The binder covers the edge and one face of a β-sheet in its target, a REP-associated tyrosine transposase from Oscillatoriaceae, along with the side of a neighboring helix. This surface combines exposed backbone, hydrophobic side chains and a row of positive charges.

Target sequence: MPNYRRPHVSGGTYFITQVTYQRVPWLCSDIGKKALREAIAKVREKYPFSIEAFVLLPDHFHGLWTLPPDDPDFSVRLRLIKTYVTKHYGQQLGINRAVSWSRHKRG

Starting design, a 63-residue minibinder: GKVRLYEVKIPPDDPEEADRVIEELIGRHLRGSLSPEQVERFYRIVKSAVESGEEVIVFKDEQ

In silico complex, binder last:
Amino acid sequence: MPNYRRPHVSGGTYFITQVTYQRVPWLCSDIGKKALREAIAKVREKYPFSIEAFVLLPDHFHGLWTLPPDDPDFSVRLRLIKTYVTKHYGQQLGINRAVSWSRHKRG
Amino acid sequence: GKVRLYEVKIPPDDPEEADRVIEELIGRHLRGSLSPEQVERFYRIVKSAVESGEEVIVFKDEQ
Repeated sequence: MPNYRRPHVSGGTYFITQVTYQRVPWLCSDIGKKALREAIAKVREKYPFSIEAFVLLPDHFHGLWTLPPDDPDFSVRLRLIKTYVTKHYGQQLGINRAVSWSRHKRG
Repeated sequence: GKVRLYEVKIPPDDPEEADRVIEELIGRHLRGSLSPEQVERFYRIVKSAVESGEEVIVFKDEQ
């Protein structure tokens, strides 16, 4: 079945959930918080969005993000954030370069 | 307006303070932009994590 990743309406607010690889609980560590703040700030420079709420737990997070009507691709934003964290902080977090986040279907 | 992230900690052992932080977050930032069901879903996620003793950290844009 095709998986629609966003509603028929351009833009809007999306509920986002992302889980660490094997639920390794690094997200609330000082390095994990720094990595997420930096990655989100970096990605928002090119792919803007508003954070209405963003809750960080040790092995997953939830977000309510509002994307622009003309650029509503939350999947790209998530991929870039996750890639940034793995690339720049994977070693410091004790995460192998290959995997920092749980696999899930795109979209 | 200017957008930035800042950390709002919810203490795991202080349910009354957790309620105040969650209510402020929801009331200031979510009312009018999301359906009541979406707001309630987020509230329940945070409350459940706090009640099970998990560490919870909230980020939000400056308003």

The binder's second strand pairs with the sheet edge at target Ile51, Phe54 and Leu56. Its second helix lies across target Phe15, Val55, His62 and Leu64, while its first strand faces the target helix bearing Lys33 and Arg37. All structures and binding outcomes here are computed predictions, and none has been measured. Each variant is compared with the parent, the best design so far, and every replacement is in the binder.

## Variant 1: D61Y

Binder Asp61, in the second strand, forms a salt bridge with target Arg44, packs against Ile51 and hydrogen-bonds to its backbone. The short version for D61Y: likely no change in predicted binding, so the parent stays. Tyrosine gives up the polar bonds but still rests on Ile51, where its ring may compensate for them.

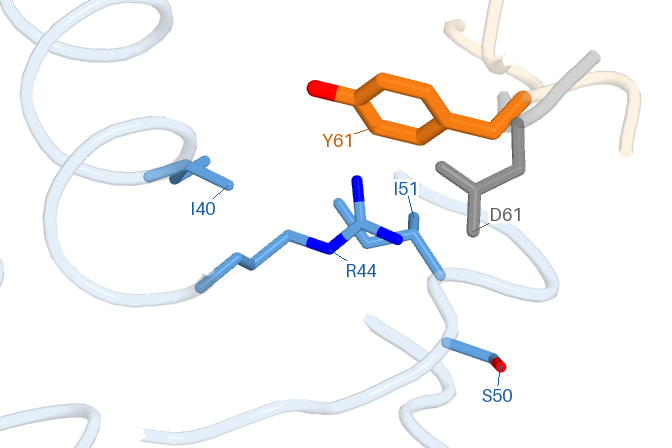
D61Y near target Ile40, Arg44, Ser50 and Ile51, with the old side chain gray, the new one orange and target residues blue. Here and below, any dashes link polar atoms that lie close in one sampled model; some don't hold up in repeat predictions, and the text doesn't count them.

## Variant 2: D61H

D61H puts a smaller, more polar ring in place of the same aspartate, the partner of target Arg44 and Ile51. This variant is predicted to perform like the parent and is set aside. Histidine also keeps only the packing on Ile51, suggesting that the salt bridge is dispensable when that contact remains.

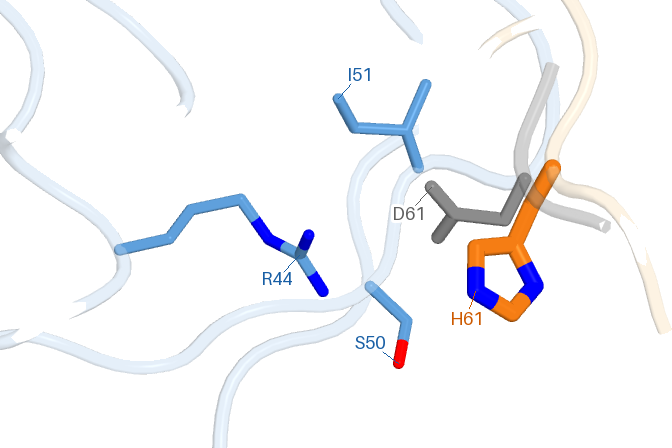
D61H beside target Arg44, Ser50 and Ile51.

## Variant 3: V46S/E55W

Binder Val46, in the second helix, touches target Val55, and binder Glu55, in a loop, touches target Cys28. Should V46S/E55W be adopted, the target is expected to be held more weakly, so the pair is dropped. The variant cannot be placed reliably on the target. Serine may weaken a hydrophobic contact, or tryptophan may crowd the loop; the effects cannot be separated.

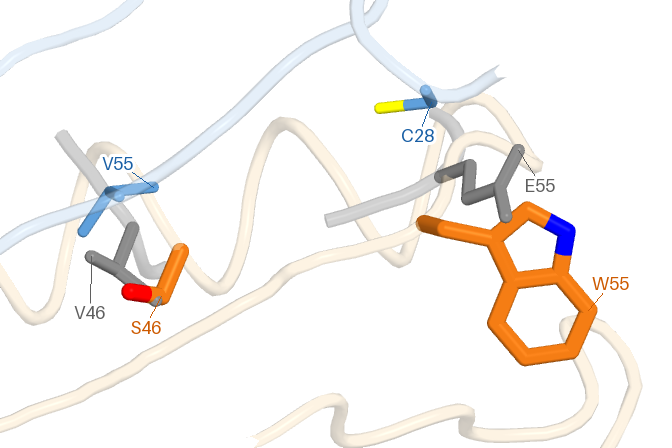
V46S/E55W with target Cys28 and Val55.

## Variant 4: E7S

Binder Glu7 reaches from the first strand to form salt bridges with target Lys33 and Arg37. For E7S, the prediction is essentially unchanged binding, and the parent stands. Serine only grazes Lys33. The lost bridges may be worth little because water competes well for exposed charges.

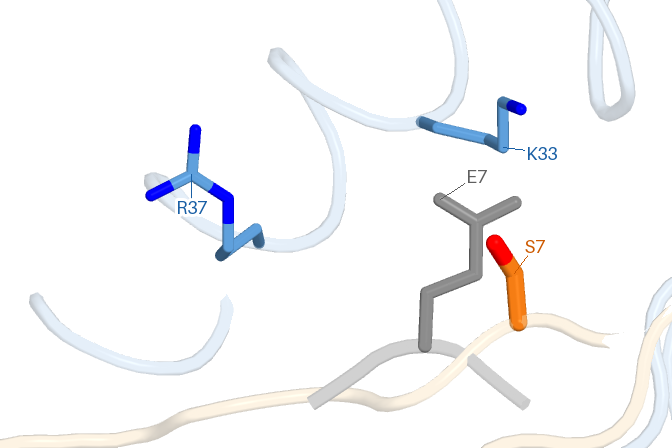
E7S facing target Lys33 and Arg37.

## Variant 5: E7M/A49M

E7M/A49M replaces both the glutamate paired with target Lys33 and Arg37 and binder Ala49, which meets target Leu57 from the second helix. The variant underperforms the parent in the modelling and is discarded. Its position on the target is uncertain. Since serine is tolerated at position 7, lost charge alone is an unlikely cause, but either methionine could fit poorly.

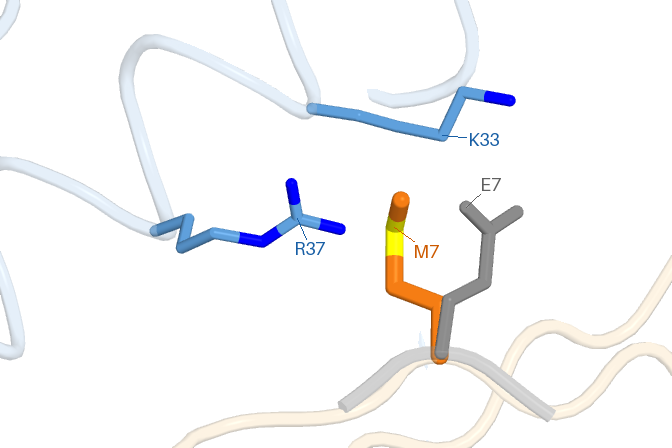
The E7M replacement with target Lys33 and Arg37.

## Variant 6: V46I

V46I adds one carbon to the helix residue that rests on target Val55. With this replacement the target is predicted to be held more tightly, and the variant becomes the parent. Isoleucine touches the same Val55 and probably fills the space beside it more completely, burying more nonpolar surface.

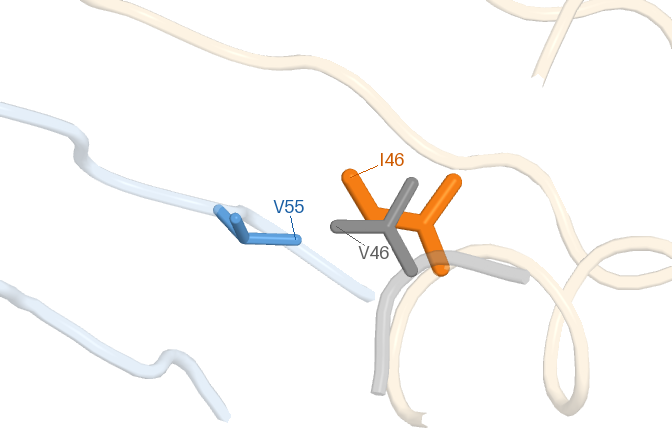
V46I against target Val55.

## Variant 7: F42W

Binder Phe42, in the second helix, sits among target Phe15, Ala53, Val55, His62, Gly63 and Leu64. In short, F42W is predicted to bind far worse, and phenylalanine is retained. No dependable model of the complex emerges. A site this closely surrounded may have no room for tryptophan's second ring.

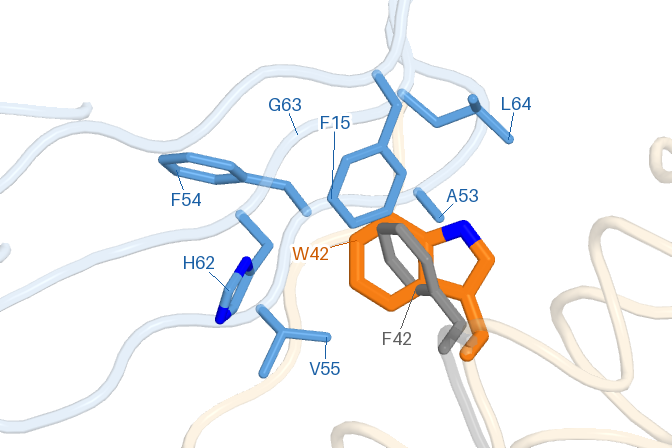
F42W among target Phe15, Ala53, Phe54, Val55, His62, Gly63 and Leu64.

## Variant 8: L5V

L5V shortens binder Leu5, a first-strand residue lying against target Arg37. Its computed binding matches that of the parent, which remains in place. Valine hardly reaches Arg37, so this side-chain contact appears to contribute little.

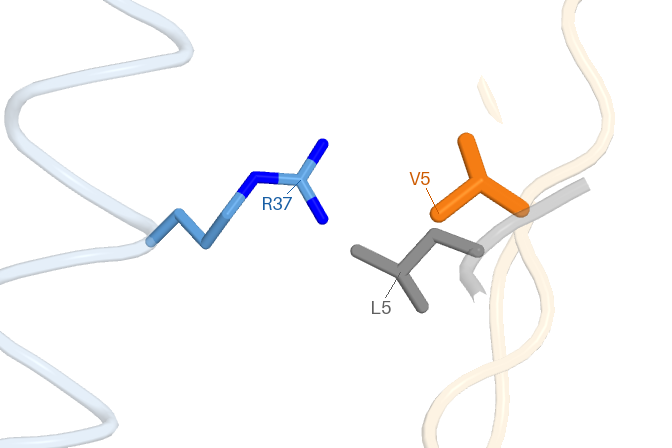
L5V near target Arg37, with the old binder superimposed on the new pose.

## Variant 9: K60M

Binder Lys60, in the second strand, makes only glancing contact with target Ile51 and Glu52. Once K60M is adopted, the target is expected to be held far more tightly, making this the new parent.

Methionine packs on target Ala53. Elsewhere, binder Glu7 now packs on target Lys33, and binder Glu54 and Val56 reach target Leu57. An uncharged, flexible chain probably suits this nonpolar spot better than lysine and may help the whole strand settle.

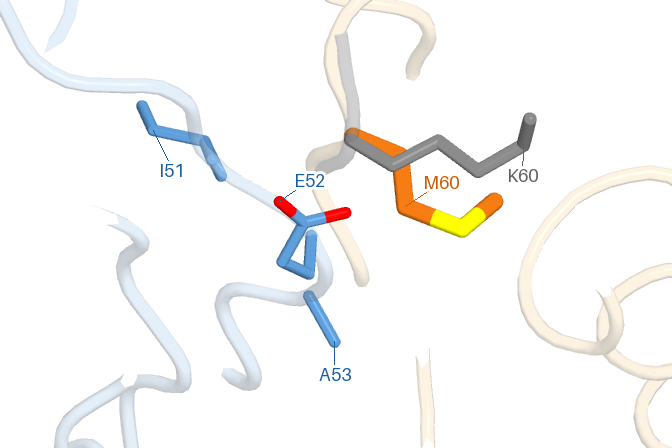
K60M with target Ile51, Glu52 and Ala53.

## Variant 10: E7D/F59W

E7D/F59W shortens the acid paired with target Lys33 and Arg37 and enlarges binder Phe59. This second-strand residue packs on target Lys33, Arg37, Phe54 and Leu56, with a backbone hydrogen bond to Phe54. The predicted result is worse binding, and neither replacement is kept.

Aspartate preserves the salt bridges but loses packing on Lys33, while tryptophan additionally reaches target Leu36. Binder Val56 and Ile57 lose their packing on target Leu57 and Leu56, respectively. The larger ring may push the strand outward, although the aspartate could also be responsible.

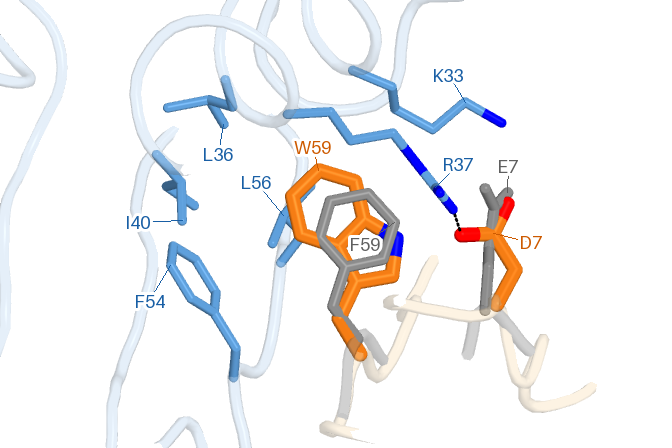
E7D/F59W with target Lys33, Leu36, Arg37, Ile40, Phe54 and Leu56.

## Variant 11: F59M

F59M exchanges the ring between target Lys33, Arg37, Phe54 and Leu56 for a flexible chain. The variant is modelled as binding about as well as the parent, so Phe59 stays. Methionine loses Arg37 but keeps the other contacts, which suggests that the groove does not require an aromatic residue.

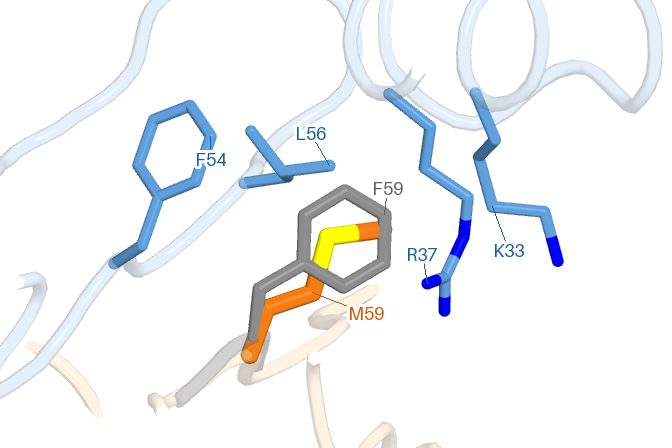
F59M between target Lys33, Arg37, Phe54 and Leu56.

## Variant 12: S33R

Binder Ser33, in the first helix, hydrogen-bonds to target Glu52. Making the S33R replacement is expected to tighten the hold on the target, and it is carried forward.

Arginine forms a salt bridge with Glu52 and a hydrogen bond to the backbone of target Ile51, so its reach and charge plausibly explain the gain. Binder Val58 also meets target Val55, although binder Val56 leaves target Leu57 and binder Glu54 approaches the like charge of target Asp59.

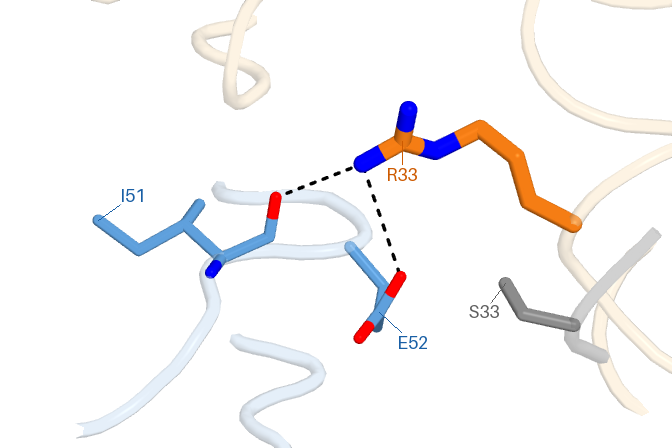
S33R beside target Ile51 and Glu52.

## Variant 13: F59L

F59L places a branched aliphatic side chain where phenylalanine touches target Lys33, Arg37, Phe54 and Leu56. The forecast is little change in binding, and the parent is kept. Leucine loses Lys33 and Arg37, and binder Ile45 slips off target Phe15. The backbone bond and the packing on Phe54 and Leu56 survive and seem sufficient.

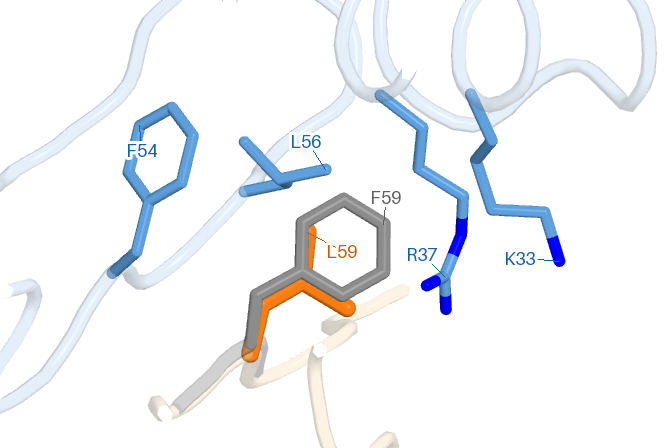
F59L with target Lys33, Arg37, Phe54 and Leu56.

## Variant 14: L34Y

Binder Leu34, in the loop between the helices, packs on target Glu52 and Leu64. L34Y falls far below the parent in predicted binding and is rejected.

Tyrosine keeps both contacts and adds a hydrogen bond to Glu52. Binder Val56 regains target Leu57, while binder Gln38 loses target Leu64. These changes do not account for so large a drop, though the rigid ring may strain the loop.

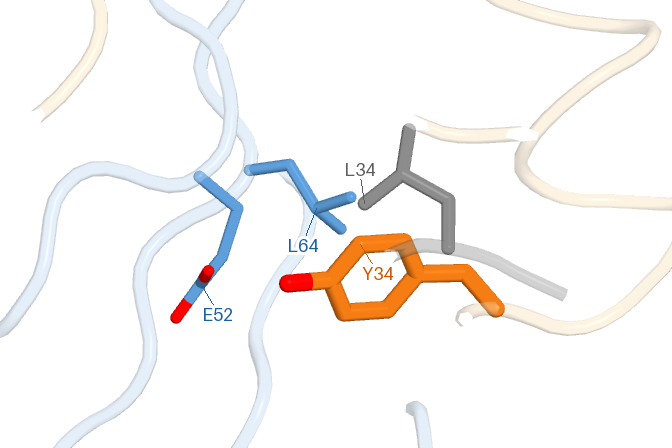
L34Y against target Glu52 and Leu64.

## Variant 15: D61T

D61T introduces a short, β-branched residue at the aspartate that bonds with target Arg44 and Ile51. Were it adopted, the target would be held far more weakly according to the prediction, so Asp61 remains.

Threonine merely brushes target Glu52. Binder Leu5, Ile57 and Val58 also lose packing on target Ile51, Leu56 and Val55, respectively. Tyrosine and histidine, tried in an earlier parent, lose the polar bonds too but stay on Ile51. Losing that packing as well may loosen the strand.

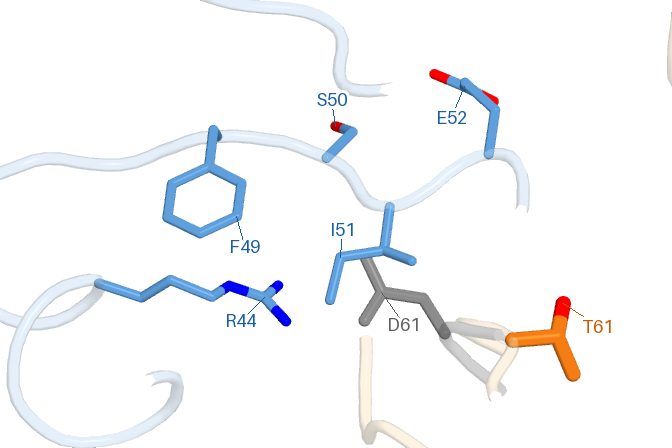
D61T near target Arg44, Phe49, Ser50, Ile51 and Glu52.

## Variant 16: F59V

F59V substitutes valine for the ring contacting target Lys33, Arg37, Phe54 and Leu56. Here the computed outcome is much worse binding, and the replacement is not kept.

Valine retains only the packing and backbone bond with Phe54, and binder Leu5 loses its contacts with target Arg37 and Ile51. Methionine and leucine both reach Leu56, so valine is probably too short to fill the groove.

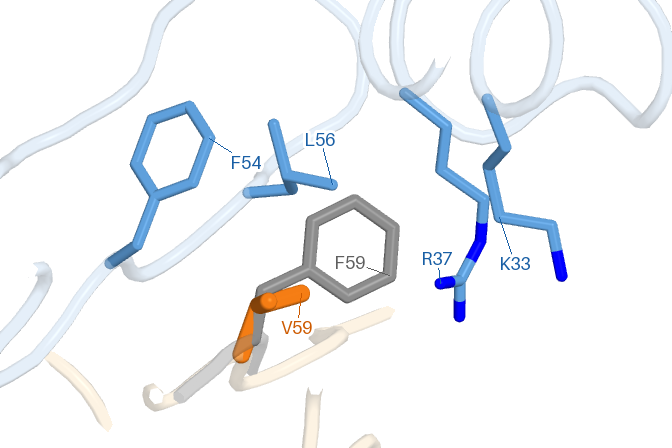
F59V with target Lys33, Arg37, Phe54 and Leu56.

## Variant 17: V3P

V3P alters binder Val3, which lies in the N-terminal loop and scarcely touches target Arg44. The variant is predicted to perform on a par with the parent, which is retained. Proline packs on Arg44, but a contact at the rim of the interface apparently adds little.

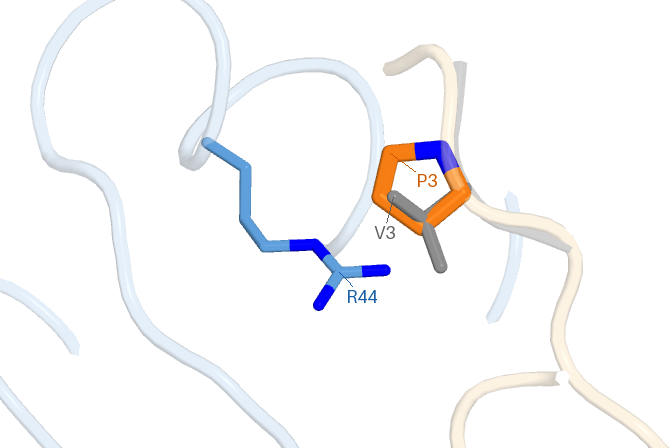
V3P beside target Arg44.

## Variant 18: K9Y/I57V

Binder Lys9, in the first strand, has no lasting target contact in this parent. Binder Ile57, in the second, packs on target Cys28, Lys33 and Leu56 and shares a backbone hydrogen bond with Leu56. With K9Y/I57V, the target is expected to be held more tightly, and both replacements are kept.

Tyrosine likewise makes no persistent contact, and valine preserves those of isoleucine. Binder Arg33 loses its salt bridge to target Glu52, and binder Ile45 leaves target Phe15, so the contacts do not explain the gain. Removing a positive charge that began near target Lys33 may help, but neither replacement can be credited alone.

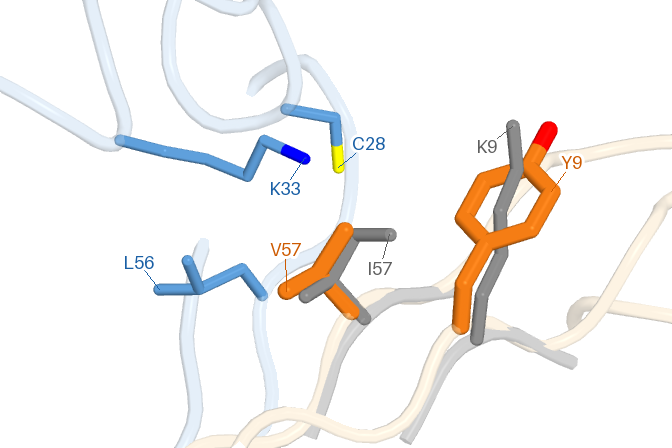
K9Y/I57V with target Cys28, Lys33 and Leu56.

## What the target asks of a binder

The best design carries K9Y/S33R/V46I/I57V/K60M. It is predicted to bind far better than the starting design, and its interface is modelled with confidence.

Final sequence: GKVRLYEVYIPPDDPEEADRVIEELIGRHLRGRLSPEQVERFYRIIKSAVESGEEVVVFMDEQ

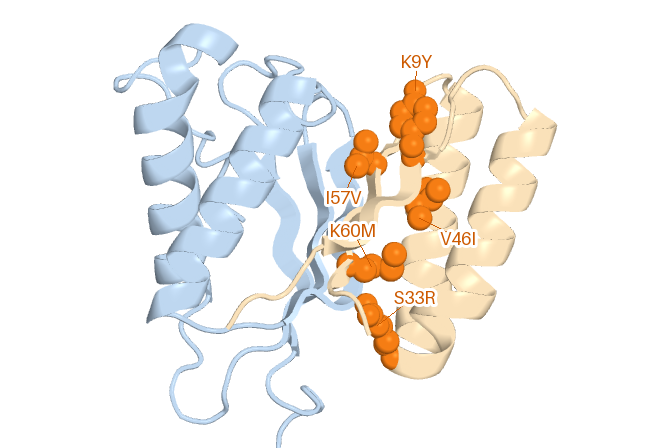
The final complex, with the target pale blue, the binder pale orange and the side chains that differ from the start shown as orange spheres.

The predictions favor a strand that pairs with the target's sheet edge through binder positions 57, 59 and 61. Position 57 works with valine or isoleucine. Position 59 needs a hydrophobic side chain spanning target Phe54 and Leu56, such as phenylalanine, methionine or leucine. Position 61 accepts aspartate or a ring that stays against target Ile51. Methionine at 60 gives the largest class of predicted gain, although its contact with target Ala53 is not evident in the final model.

On the sheet face, the predictions favor closely fitted hydrophobic residues: phenylalanine at binder position 42, isoleucine at 46 and leucine at 34. Near target Glu52 they prefer arginine to serine at binder position 33, even though its salt bridge does not persist. Binder positions 3, 5 and 7 seem more forgiving, each tolerating a single replacement.

The choices to avoid are larger rings at binder positions 34 and 42 and short, β-branched residues at 59 and 61. Across these variants, predicted binding seems to depend more on how well side chains fit than on any one salt bridge.